# Mutations at the interface between a nanobody and a DUF3343 protein

The site on this target, a DUF3343 domain-containing protein from Tissierellales, posed a problem of mixed chemistry. Its helices presented the hydrophobic V23, I26, L27 and I59 alongside the polar N55, S58 and N62 and the acidic E63 and E66, with a loop bearing D28, S29 and K31 at one edge. A binder had to cover the nonpolar surface without depriving the neighboring polar groups of partners or water.

Target sequence: MAGRKYYLTVIRSRNHAVKLHYVLDILDSNKFHLVSTPCEIQAGCSYSIKFYNLNDLSIIENEAKELSIEIFGTFSFERKEGKNIIKRIN

Starting nanobody (VHH) sequence: QVQLQESGGGLVQAGGSLRLSCAASGRGFSRYIMGWFRQAPGKEREFVAAVNLGGDKTYYADSVKGRFTISRDNAKNTVFLQMNSLKPEDTAVYYCAGLRTLRGYRDPERYAYWGKGTQVTVSS

Modelled complex:
Amino acid sequence: MAGRKYYLTVIRSRNHAVKLHYVLDILDSNKFHLVSTPCEIQAGCSYSIKFYNLNDLSIIENEAKELSIEIFGTFSFERKEGKNIIKRIN
Amino acid sequence: QVQLQESGGGLVQAGGSLRLSCAASGRGFSRYIMGWFRQAPGKEREFVAAVNLGGDKTYYADSVKGRFTISRDNAKNTVFLQMNSLKPEDTAVYYCAGLRTLRGYRDPERYAYWGKGTQVTVSS
């Protein structure tokens, strides 16, 4: 039984992550979630934007560019055969 | 690269109603903020309404608030403008447009994609 695949776009600045999430939530109230960045990514004490459809990454990138917010990277998370599989997308 | 085509314009008497549709073709409709603009002869193109990606937040020019309703159906790649209580000053060519980012949704220069427009004429 596999868990739902999801993505994290990591923003190292906490204040920038909150600002970006605020705008993303206005665009769509259901697509983008602000979460703490998992330690496995080694991005310090940071926040990430969690989302479920890779096609929506362009929305995050467009808003970040508009706001001059630097993205550390985007990672996929998937549970397969009882294991967490983490891959860097960008 | 979405292509937009408006329909539903026409001649209507003051106080009447029309419903405009904008059909989108191509990929990525659900990733755009969709807007309606209008342009009367001799005037600049002006903002009418916009709707966010999910359809749950809508924005209106003061001149149409309470009379017009924007909506979208992402499954059918369509955006709508329900126009009620029409006035002669609503006479214009109405354009559907697509915007990539939230900032500037009232500014026609920020919109990347435009339909060809549909004429709405409101007679007194």
């Amino acid at each position: 039984m596999a868990g739902r695949k999801y993505y994290l776009t990591v923003i190292r600045s906490r204040n920038h992550a909150v600002k970006l999430h605020y705008v993303l939530d206005i665009l769509d109230s259901n697509k983008f979630h602000l979460v703490s960045t998992p330690c496995e990514i080694q991005a310090g004490c940071s926040y990430s934007i969690k989302f479920y459809n890779l096609n929506d990454l362009s929305i995050i990138e467009n808003e970040a560019k508009e706001l001059s917010i630097e993205i550390f990277g985007t990672f996929s998370f998937e549970r397969k055969e009882g294991k967490n599989i983490i891959k860097r997308i960008n | 690269q979405v292509q937009l085509q408006e329909s539903g314009g026409g001649l209507v008497q003051a106080g009447g109603s029309l419903r405009l549709s904008c059909a989108a073709s191509g990929r990525g409709f659900s990733r755009y903020i969709m807007g309606w603009f209008r342009q009367a002869p001799g005037k600049e193109r002006e903002f009418v309404a916009a709707v966010n990606l999910g359809g749950d937040k809508t924005y209106y020019a003061d001149s149409v608030k309470g009379r017009f309703t924007i909506s979208r159906d992402n499954a059918k790649n369509t955006v709508f403008l329900q126009m009620n209580s029409l006035k002669p000053e609503d006479t214009a060519v109405y354009y559907c447009a697509g915007l990539r980012t939230l900032r500037g949704y009232r500014d026609p220069e920020r919109y990347a994609y435009w339909g060809k427009g549909t004429q709405v004429t409101v007679s007194s």

None of these binders was made or assayed; all structures and binding effects were computed. Residues are numbered sequentially along each chain, without an antibody numbering scheme. Mutations always refer to the nanobody, and each trial was built on and compared with the best design up to that point, called the current lead.

## CDR1 and the target's I59

Trial 1 made the mutation R31→L in CDR1, where the arginine had rested against the target's I59. Applied to the current lead, it was predicted to disfavor binding strongly and was not kept. The variant could not be placed reliably on the target. Although leucine seems a natural partner for isoleucine, the target's N55, D56 and S58 lie nearby, and this polar rim may be ill suited to a wholly nonpolar side chain.

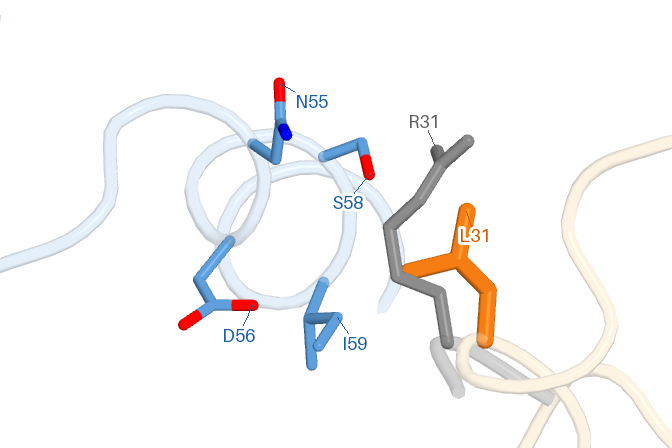
R31→L near the target's N55, D56, S58 and I59, with the old side chain in gray, the new one in orange and target residues in blue. Dashes in these pictures mark polar contacts in a single prediction; only those that persist from model to model count as bonds in the text.

## The hydrophobic patch and its polar borders

Trial 2 combined G54→K + T101→Y + R103→K. In CDR2, G54 had grazed the target's L27 and D28; in CDR3, T101 had lain against N62 and E63, and R103 had brushed E66. The variant was predicted to be a much poorer binder than the current lead, which was retained. No dependable complex emerged. Lysine and tyrosine both added considerable bulk, so crowding was plausible, though the individual effects could not be separated.

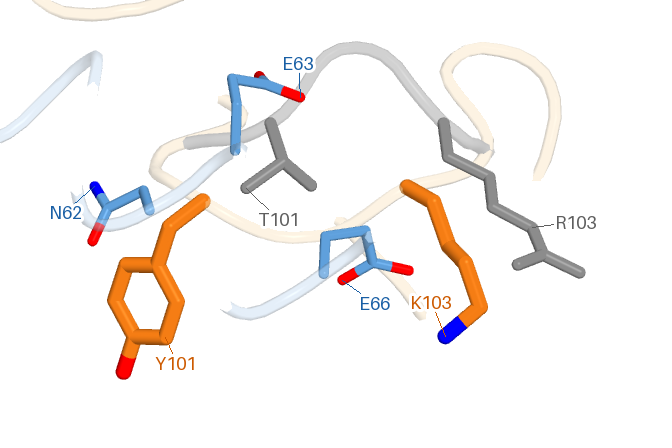
T101→Y and R103→K, laid onto the earlier design's pose, with the target's N62, E63 and E66.

Trial 3 introduced K57→N + R100→T + L102→R. K57 had contacted the target's I26, and R100 had only skimmed N62 and E63. L102 had covered V23, I26 and L27 while its backbone hydrogen-bonded to E63. The model indicated a greatly weakened interface, with no well-defined binding geometry, and the set was dropped. Forcing a charged arginine onto the hydrophobic patch was a likely cost, although it was not tested alone.

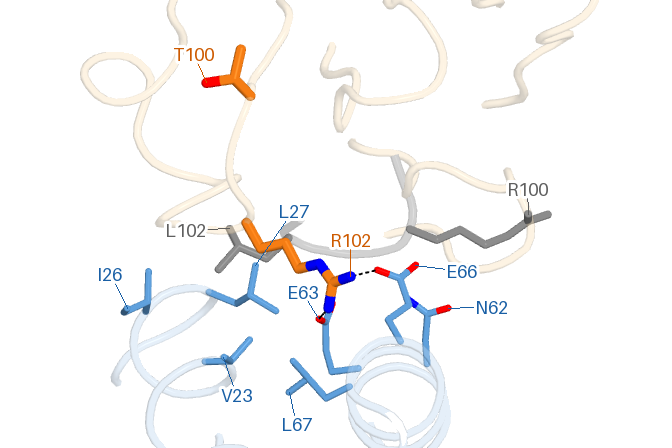
L102→R and R100→T beside the target's V23, I26, L27, N62 and E63.

Trial 4 tested N52→S + D56→Y + R100→G. N52 had lain against the target's L27 and hydrogen-bonded to the backbone of I26 and L27, the nanobody's D56 had bonded to S29, and R100 had lightly met N62 and E63. Predicted affinity fell far below that of the current lead, which stayed in place. The docking was uncertain. Serine may have been too short to reach the target backbone, and glycine may have loosened CDR3.

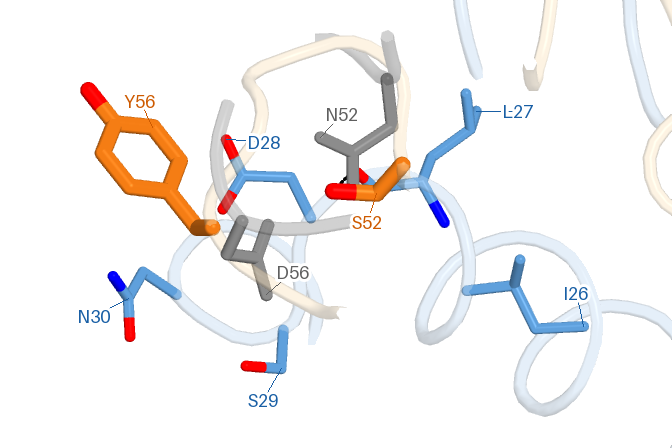
N52→S and D56→Y along the target's I26, L27, D28 and S29.

Trial 5 made N52→S + Y59→E + T101→I. N52 had supplied the hydrogen bonds to the target backbone, Y59 had grazed I26, and T101 had contacted N62 and E63. Applied to the current lead, the combination was computed to be highly unfavorable and was discarded. Its contacts could not be assigned. Besides shortening residue 52, it put a carboxylate near the nonpolar I26 and enlarged residue 101, any of which might have mattered.

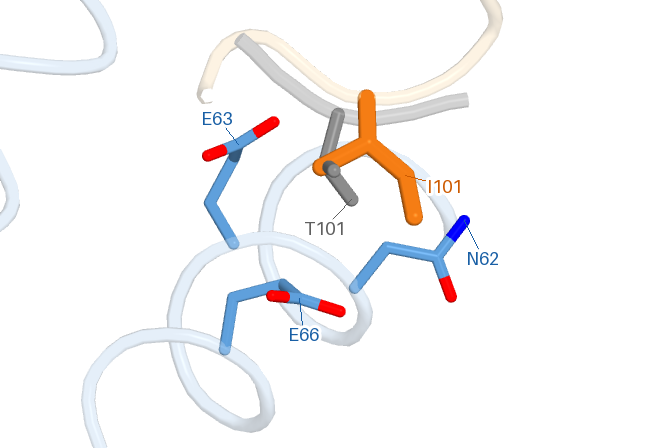
T101→I facing the target's N62, E63 and E66.

Trial 6 comprised R31→P + L102→I + R103→N, replacing residues that had respectively touched the target's I59, covered the V23, I26 and L27 patch, and brushed E66. These mutations were expected to leave a far poorer binder and were not adopted. No trustworthy pose was found. Isoleucine branches closer to the backbone than leucine and may have fitted the patch differently, while proline restricted CDR1 and asparagine removed a positive charge near an acid.

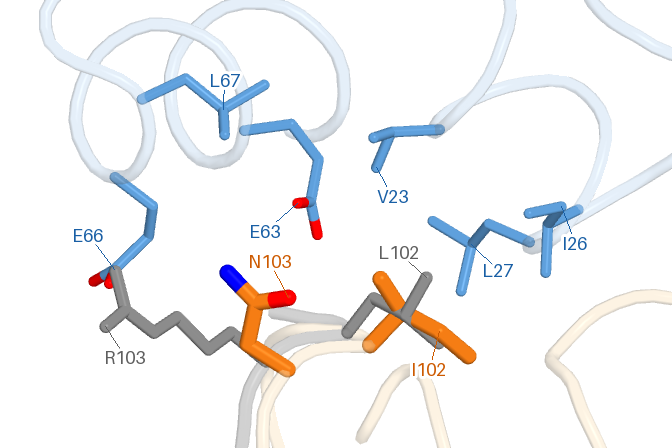
L102→I and R103→N with the target's V23, I26, L27, E63 and E66.

Trial 7 joined N52→S + T101→Y + R103→S. The original residues had engaged, in turn, the target's I26 and L27, its N62 and E63, and, marginally, its E66. In the model the interface weakened severely, and the current lead stood. The nanobody had no settled orientation. Every variant containing N52→S had now fared badly, which suggested a need for the asparagine, but each had carried other mutations.

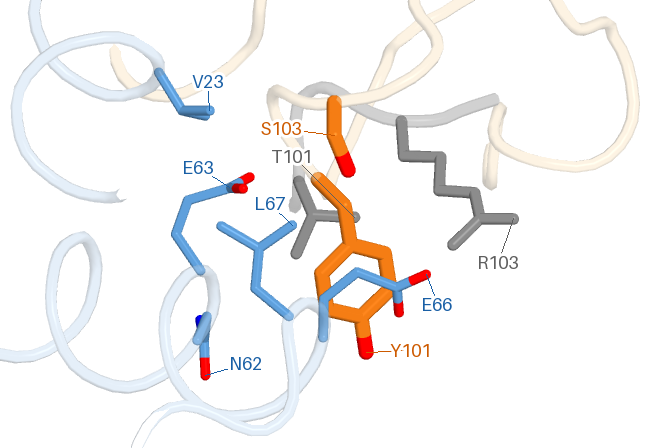
T101→Y and R103→S near the target's N62, E63 and E66.

Trial 8 applied I33→V + Y59→M + R110→S. I33 had pressed against the target's L27, Y59 had just reached I26, and R110 had formed a salt bridge with E66. Computed affinity decreased sharply, and the variant was set aside. With the complex unresolved, the cause could only be inferred: valine offered less surface to L27, and serine could not replace the ion pair.

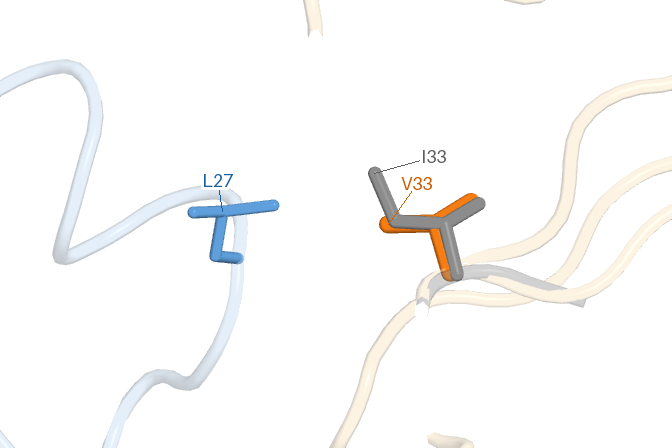
I33→V, superimposed on the earlier design's pose, next to the target's L27.

## The S29 loop and the acidic helix

Trial 9 examined D56→P + Y59→W + T101→D. The nanobody's D56 had hydrogen-bonded to the target's S29, Y59 had skimmed I26, and T101 had lain on N62 and E63. The set was predicted to disfavor binding heavily and was not carried forward. No reliable arrangement was obtained. An aspartate near E63 and E66 would probably be repelled, and proline could have distorted the CDR2 turn; the effect of tryptophan could not be judged in this company.

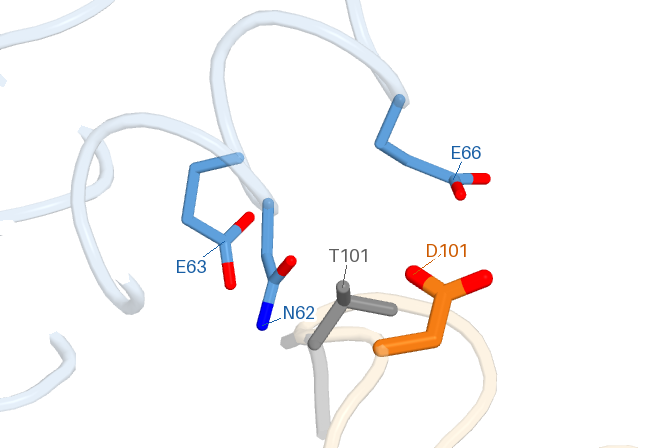
T101→D, laid onto the earlier design's pose, opposite the target's N62, E63 and E66.

Trial 10 brought together R31→I + D56→E + R103→G, at positions that had contacted the target's I59, bonded to S29 and grazed E66. Against the current lead, the variant was predicted to be a much poorer binder and was rejected. Its placement was indeterminate. Isoleucine at 31 echoed the unfavorable leucine of trial 1, but the longer acid or the flexible glycine could also have contributed.

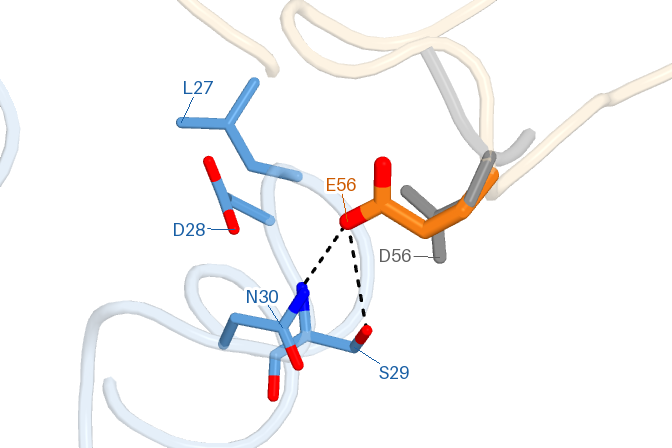
D56→E beside the target's L27, D28, S29 and N30.

Trial 11 made D56→S alone, replacing the aspartate that had hydrogen-bonded to the target's S29. The model left the interface about as strong as before, and the current lead kept its aspartate. Serine made only glancing contact with S29. The hydrogen bond therefore appeared to be worth little, as is common for exposed polar pairs that compete with water.

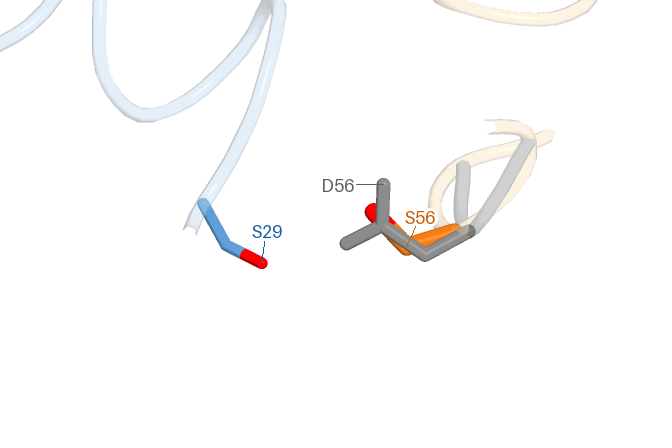
D56→S next to the target's S29.

Trial 12 tested T101→P, where threonine had rested on the target's N62 and E63. Predicted affinity dropped steeply relative to the current lead, and threonine was retained. No credible complex was produced. Proline removes the backbone NH and constrains the main chain, so it may have disturbed the CDR3 conformation that presented the adjacent L102 to the hydrophobic patch.

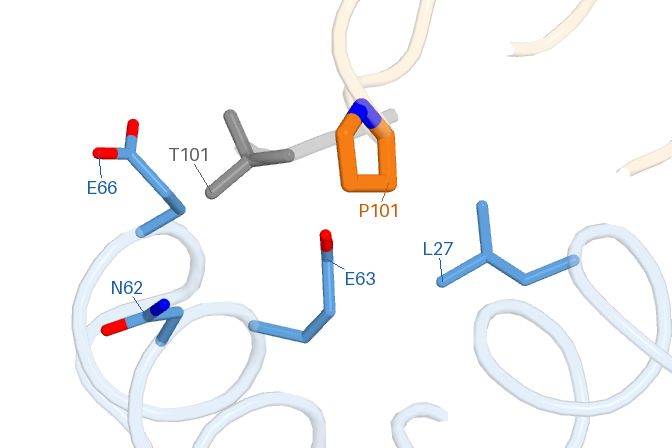
T101→P with the target's L27, N62, E63 and E66.

## Around the target's L27 and N62

Trial 13 combined L53→I + D56→E + Y59→H. L53 had contacted the target's L27 and I59 and shared a backbone-to-backbone hydrogen bond with L27; D56 had bonded to S29, and Y59 had grazed I26. Applied to the current lead, the set was computed to be strongly unfavorable and was dropped. The binding mode was undefined, leaving no contacts to explain the loss. D56→E had also appeared in trial 10, and its extra length may have fitted poorly by the target loop.

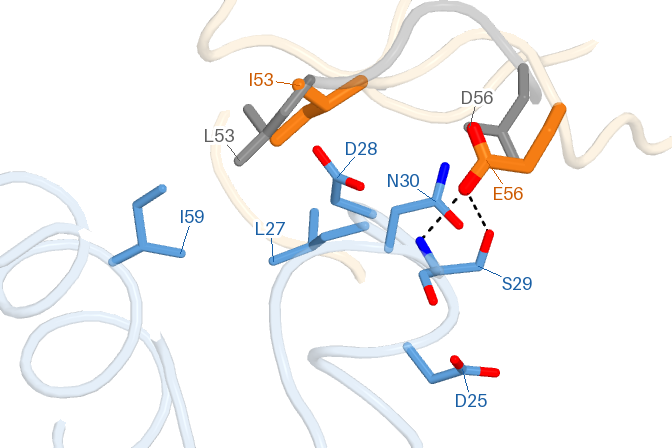
L53→I and D56→E near the target's L27, D28, S29 and I59.

Trial 14 introduced K57→Y + T101→K + L102→F. K57 had leaned on the target's I26, T101 on N62 and E63, and L102 on V23, I26 and L27. The mutations were expected to leave a far poorer binder, so the current lead was unchanged. The variant could not be docked with confidence. Although lysine complemented the nearby acids and phenylalanine was hydrophobic, the larger side chains may together have exceeded the available space.

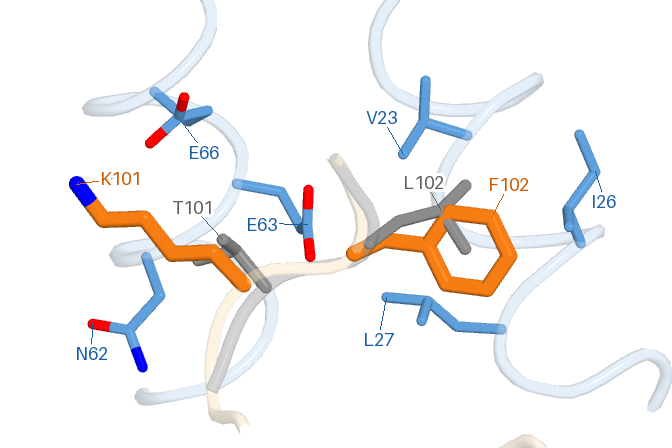
L102→F and T101→K, overlaid on the earlier design's pose, with the target's V23, I26, L27, N62 and E63.

Trial 15 made R31→S + L53→I + R100→V. R31 had touched the target's I59, L53 had engaged L27 and I59, and R100 had brushed N62 and E63. The model indicated a stronger interface, and this variant became the current lead. The new residues kept their predecessors' contacts, including the backbone bond from residue 53 to L27, and the nanobody's G54 gained its own backbone hydrogen bond to L27. CDR2 may thus have seated more snugly, though no single mutation could be credited. L53→I, also present in trial 13, was evidently acceptable in this combination.

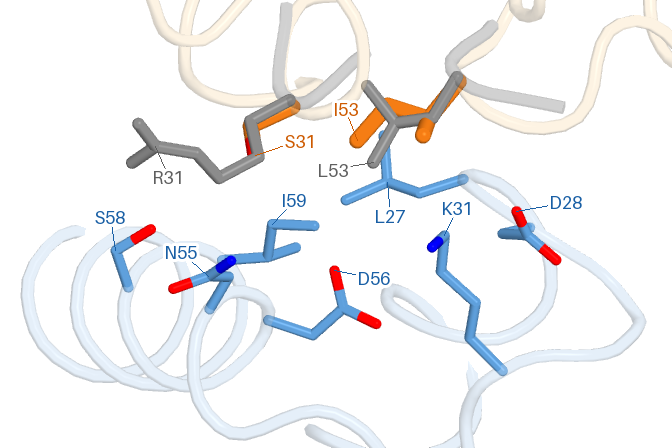
L53→I and R31→S with the target's L27, D28, N55, S58 and I59.

Trial 16 tested I53→V + R103→E + R110→I. In the current lead, I53 had lain against the target's L27 and I59, and R103 and R110 had both formed salt bridges with E66. Predicted affinity was greatly decreased, and the mutations were not kept. No convincing pose remained. Removing both arginines and facing E66 with another acid probably turned attraction into repulsion, while valine offered less hydrophobic surface.

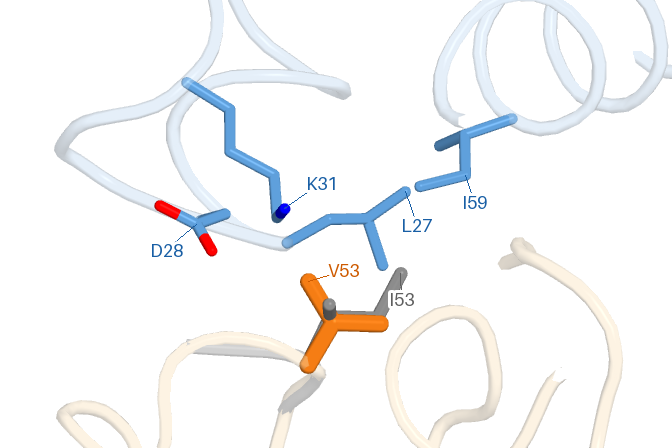
I53→V, laid onto the earlier design's pose, near the target's L27, D28, K31 and I59.

Trial 17 made T101→V, replacing a threonine that by then had contacted the target's N62, E63 and E66. Applied to the current lead, it was predicted to favor binding and was carried forward. Valine touched the same residues, so the contacts alone did not explain the gain. It has nearly the shape of threonine, with a methyl in place of the hydroxyl, and may have covered the aliphatic parts of these side chains without the cost of desolvating a polar group.

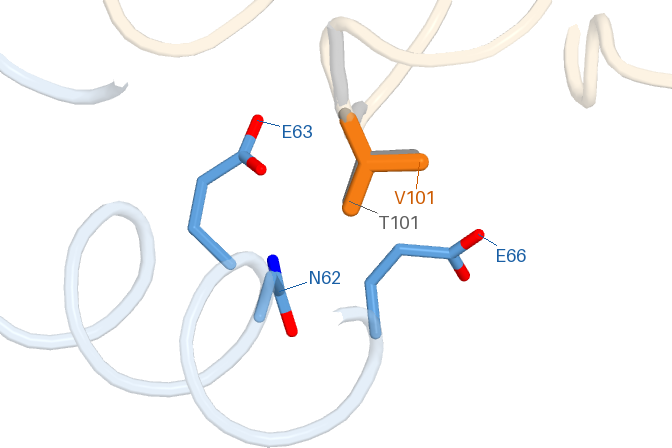
T101→V against the target's N62, E63 and E66.

Trial 18 examined I53→Y, where isoleucine had contacted the target's L27 and I59 and bonded to L27 through its backbone. The mutation was predicted to leave a much poorer binder, and isoleucine stayed. The model gave no assured placement. A space that accommodated leucine or isoleucine was probably too tight for the aromatic ring, which could have pushed CDR2 away from its backbone hydrogen bonds.

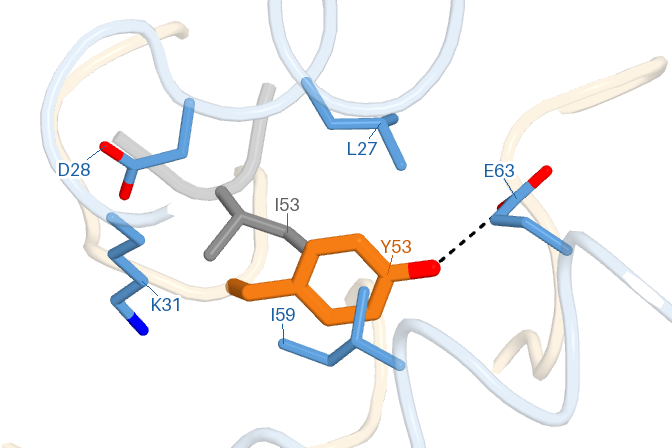
I53→Y among the target's L27, D28, K31, I59 and E63.

## The target's I26 and the outer part of CDR3

Trial 19 combined Y59→W + Y105→L + E109→N. Y59 had only grazed the target's I26, and neither Y105 nor E109 had made a persistent contact. In the model the interface strengthened, and the variant became the current lead. W59 now lay firmly against I26 and the nanobody's V100 settled onto N62, while L105 and N109 still made no lasting contact. The larger indole plausibly covered I26 better, but the other mutations may have helped by adjusting CDR3 or removing a negative charge. Y59→W had also been part of the unfavorable trial 9, so its separate contribution remained unknown.

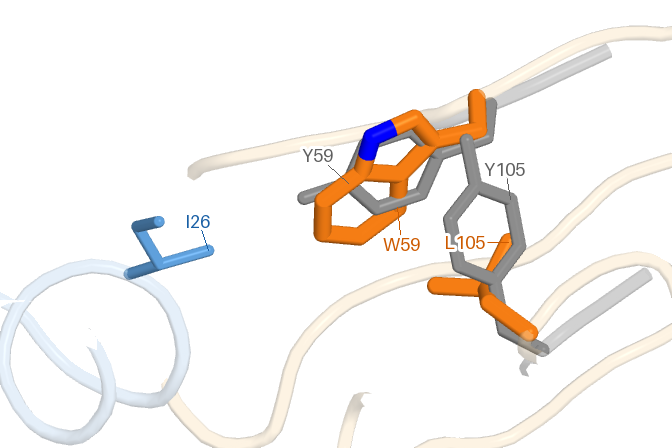
Y59→W and Y105→L, shown with the target's I26.

## The assembled interface

The best design overall was that of trial 19, carrying R31→S + L53→I + Y59→W + R100→V + T101→V + Y105→L + E109→N. It was predicted to bind far better than the starting nanobody, with a confidently modelled interface.

Final nanobody sequence: QVQLQESGGGLVQAGGSLRLSCAASGRGFSSYIMGWFRQAPGKEREFVAAVNIGGDKTWYADSVKGRFTISRDNAKNTVFLQMNSLKPEDTAVYYCAGLVVLRGLRDPNRYAYWGKGTQVTVSS

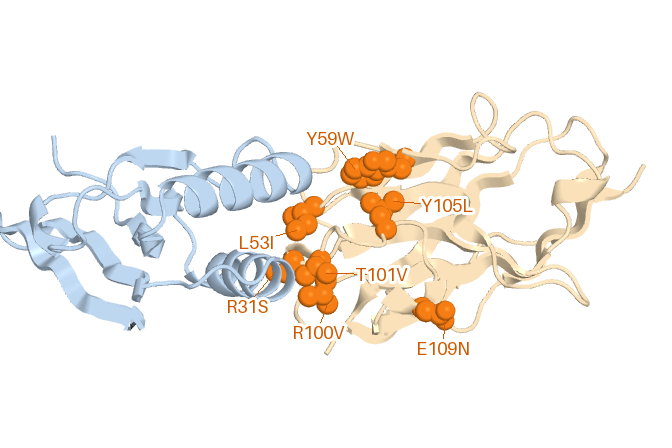
The whole final complex, with the target in pale blue, the nanobody in pale orange and the side chains that differ from the start as orange spheres.

The predictions favored close-fitting nonpolar cover of the target's V23, I26, L27 and I59, provided by the nanobody's I33, I53 and L102, with W59 and K57 flanking I26. Position 53 suited leucine or isoleucine and rejected tyrosine. N52 and the main chain of residues 53 and 54 anchored CDR2 to the target backbone at I26 and L27. Along the acidic helix, the favored arrangement was a compact valine at 101, a backbone hydrogen bond from L102 to E63, and arginines at 103 and 110 paired with E66. At the rim, position 31 accepted the polar arginine or serine, and position 56 could exchange aspartate for serine with little predicted change.

The clearest mutations to avoid were leucine at 31, tyrosine at 53 and proline at 101, each strongly unfavorable by itself in the model. On weaker evidence from combined mutations, the predictions also argued against shortening N52, replacing L102, enlarging residue 101, removing the arginines that faced E66, or placing acids opposite the target's E63 and E66.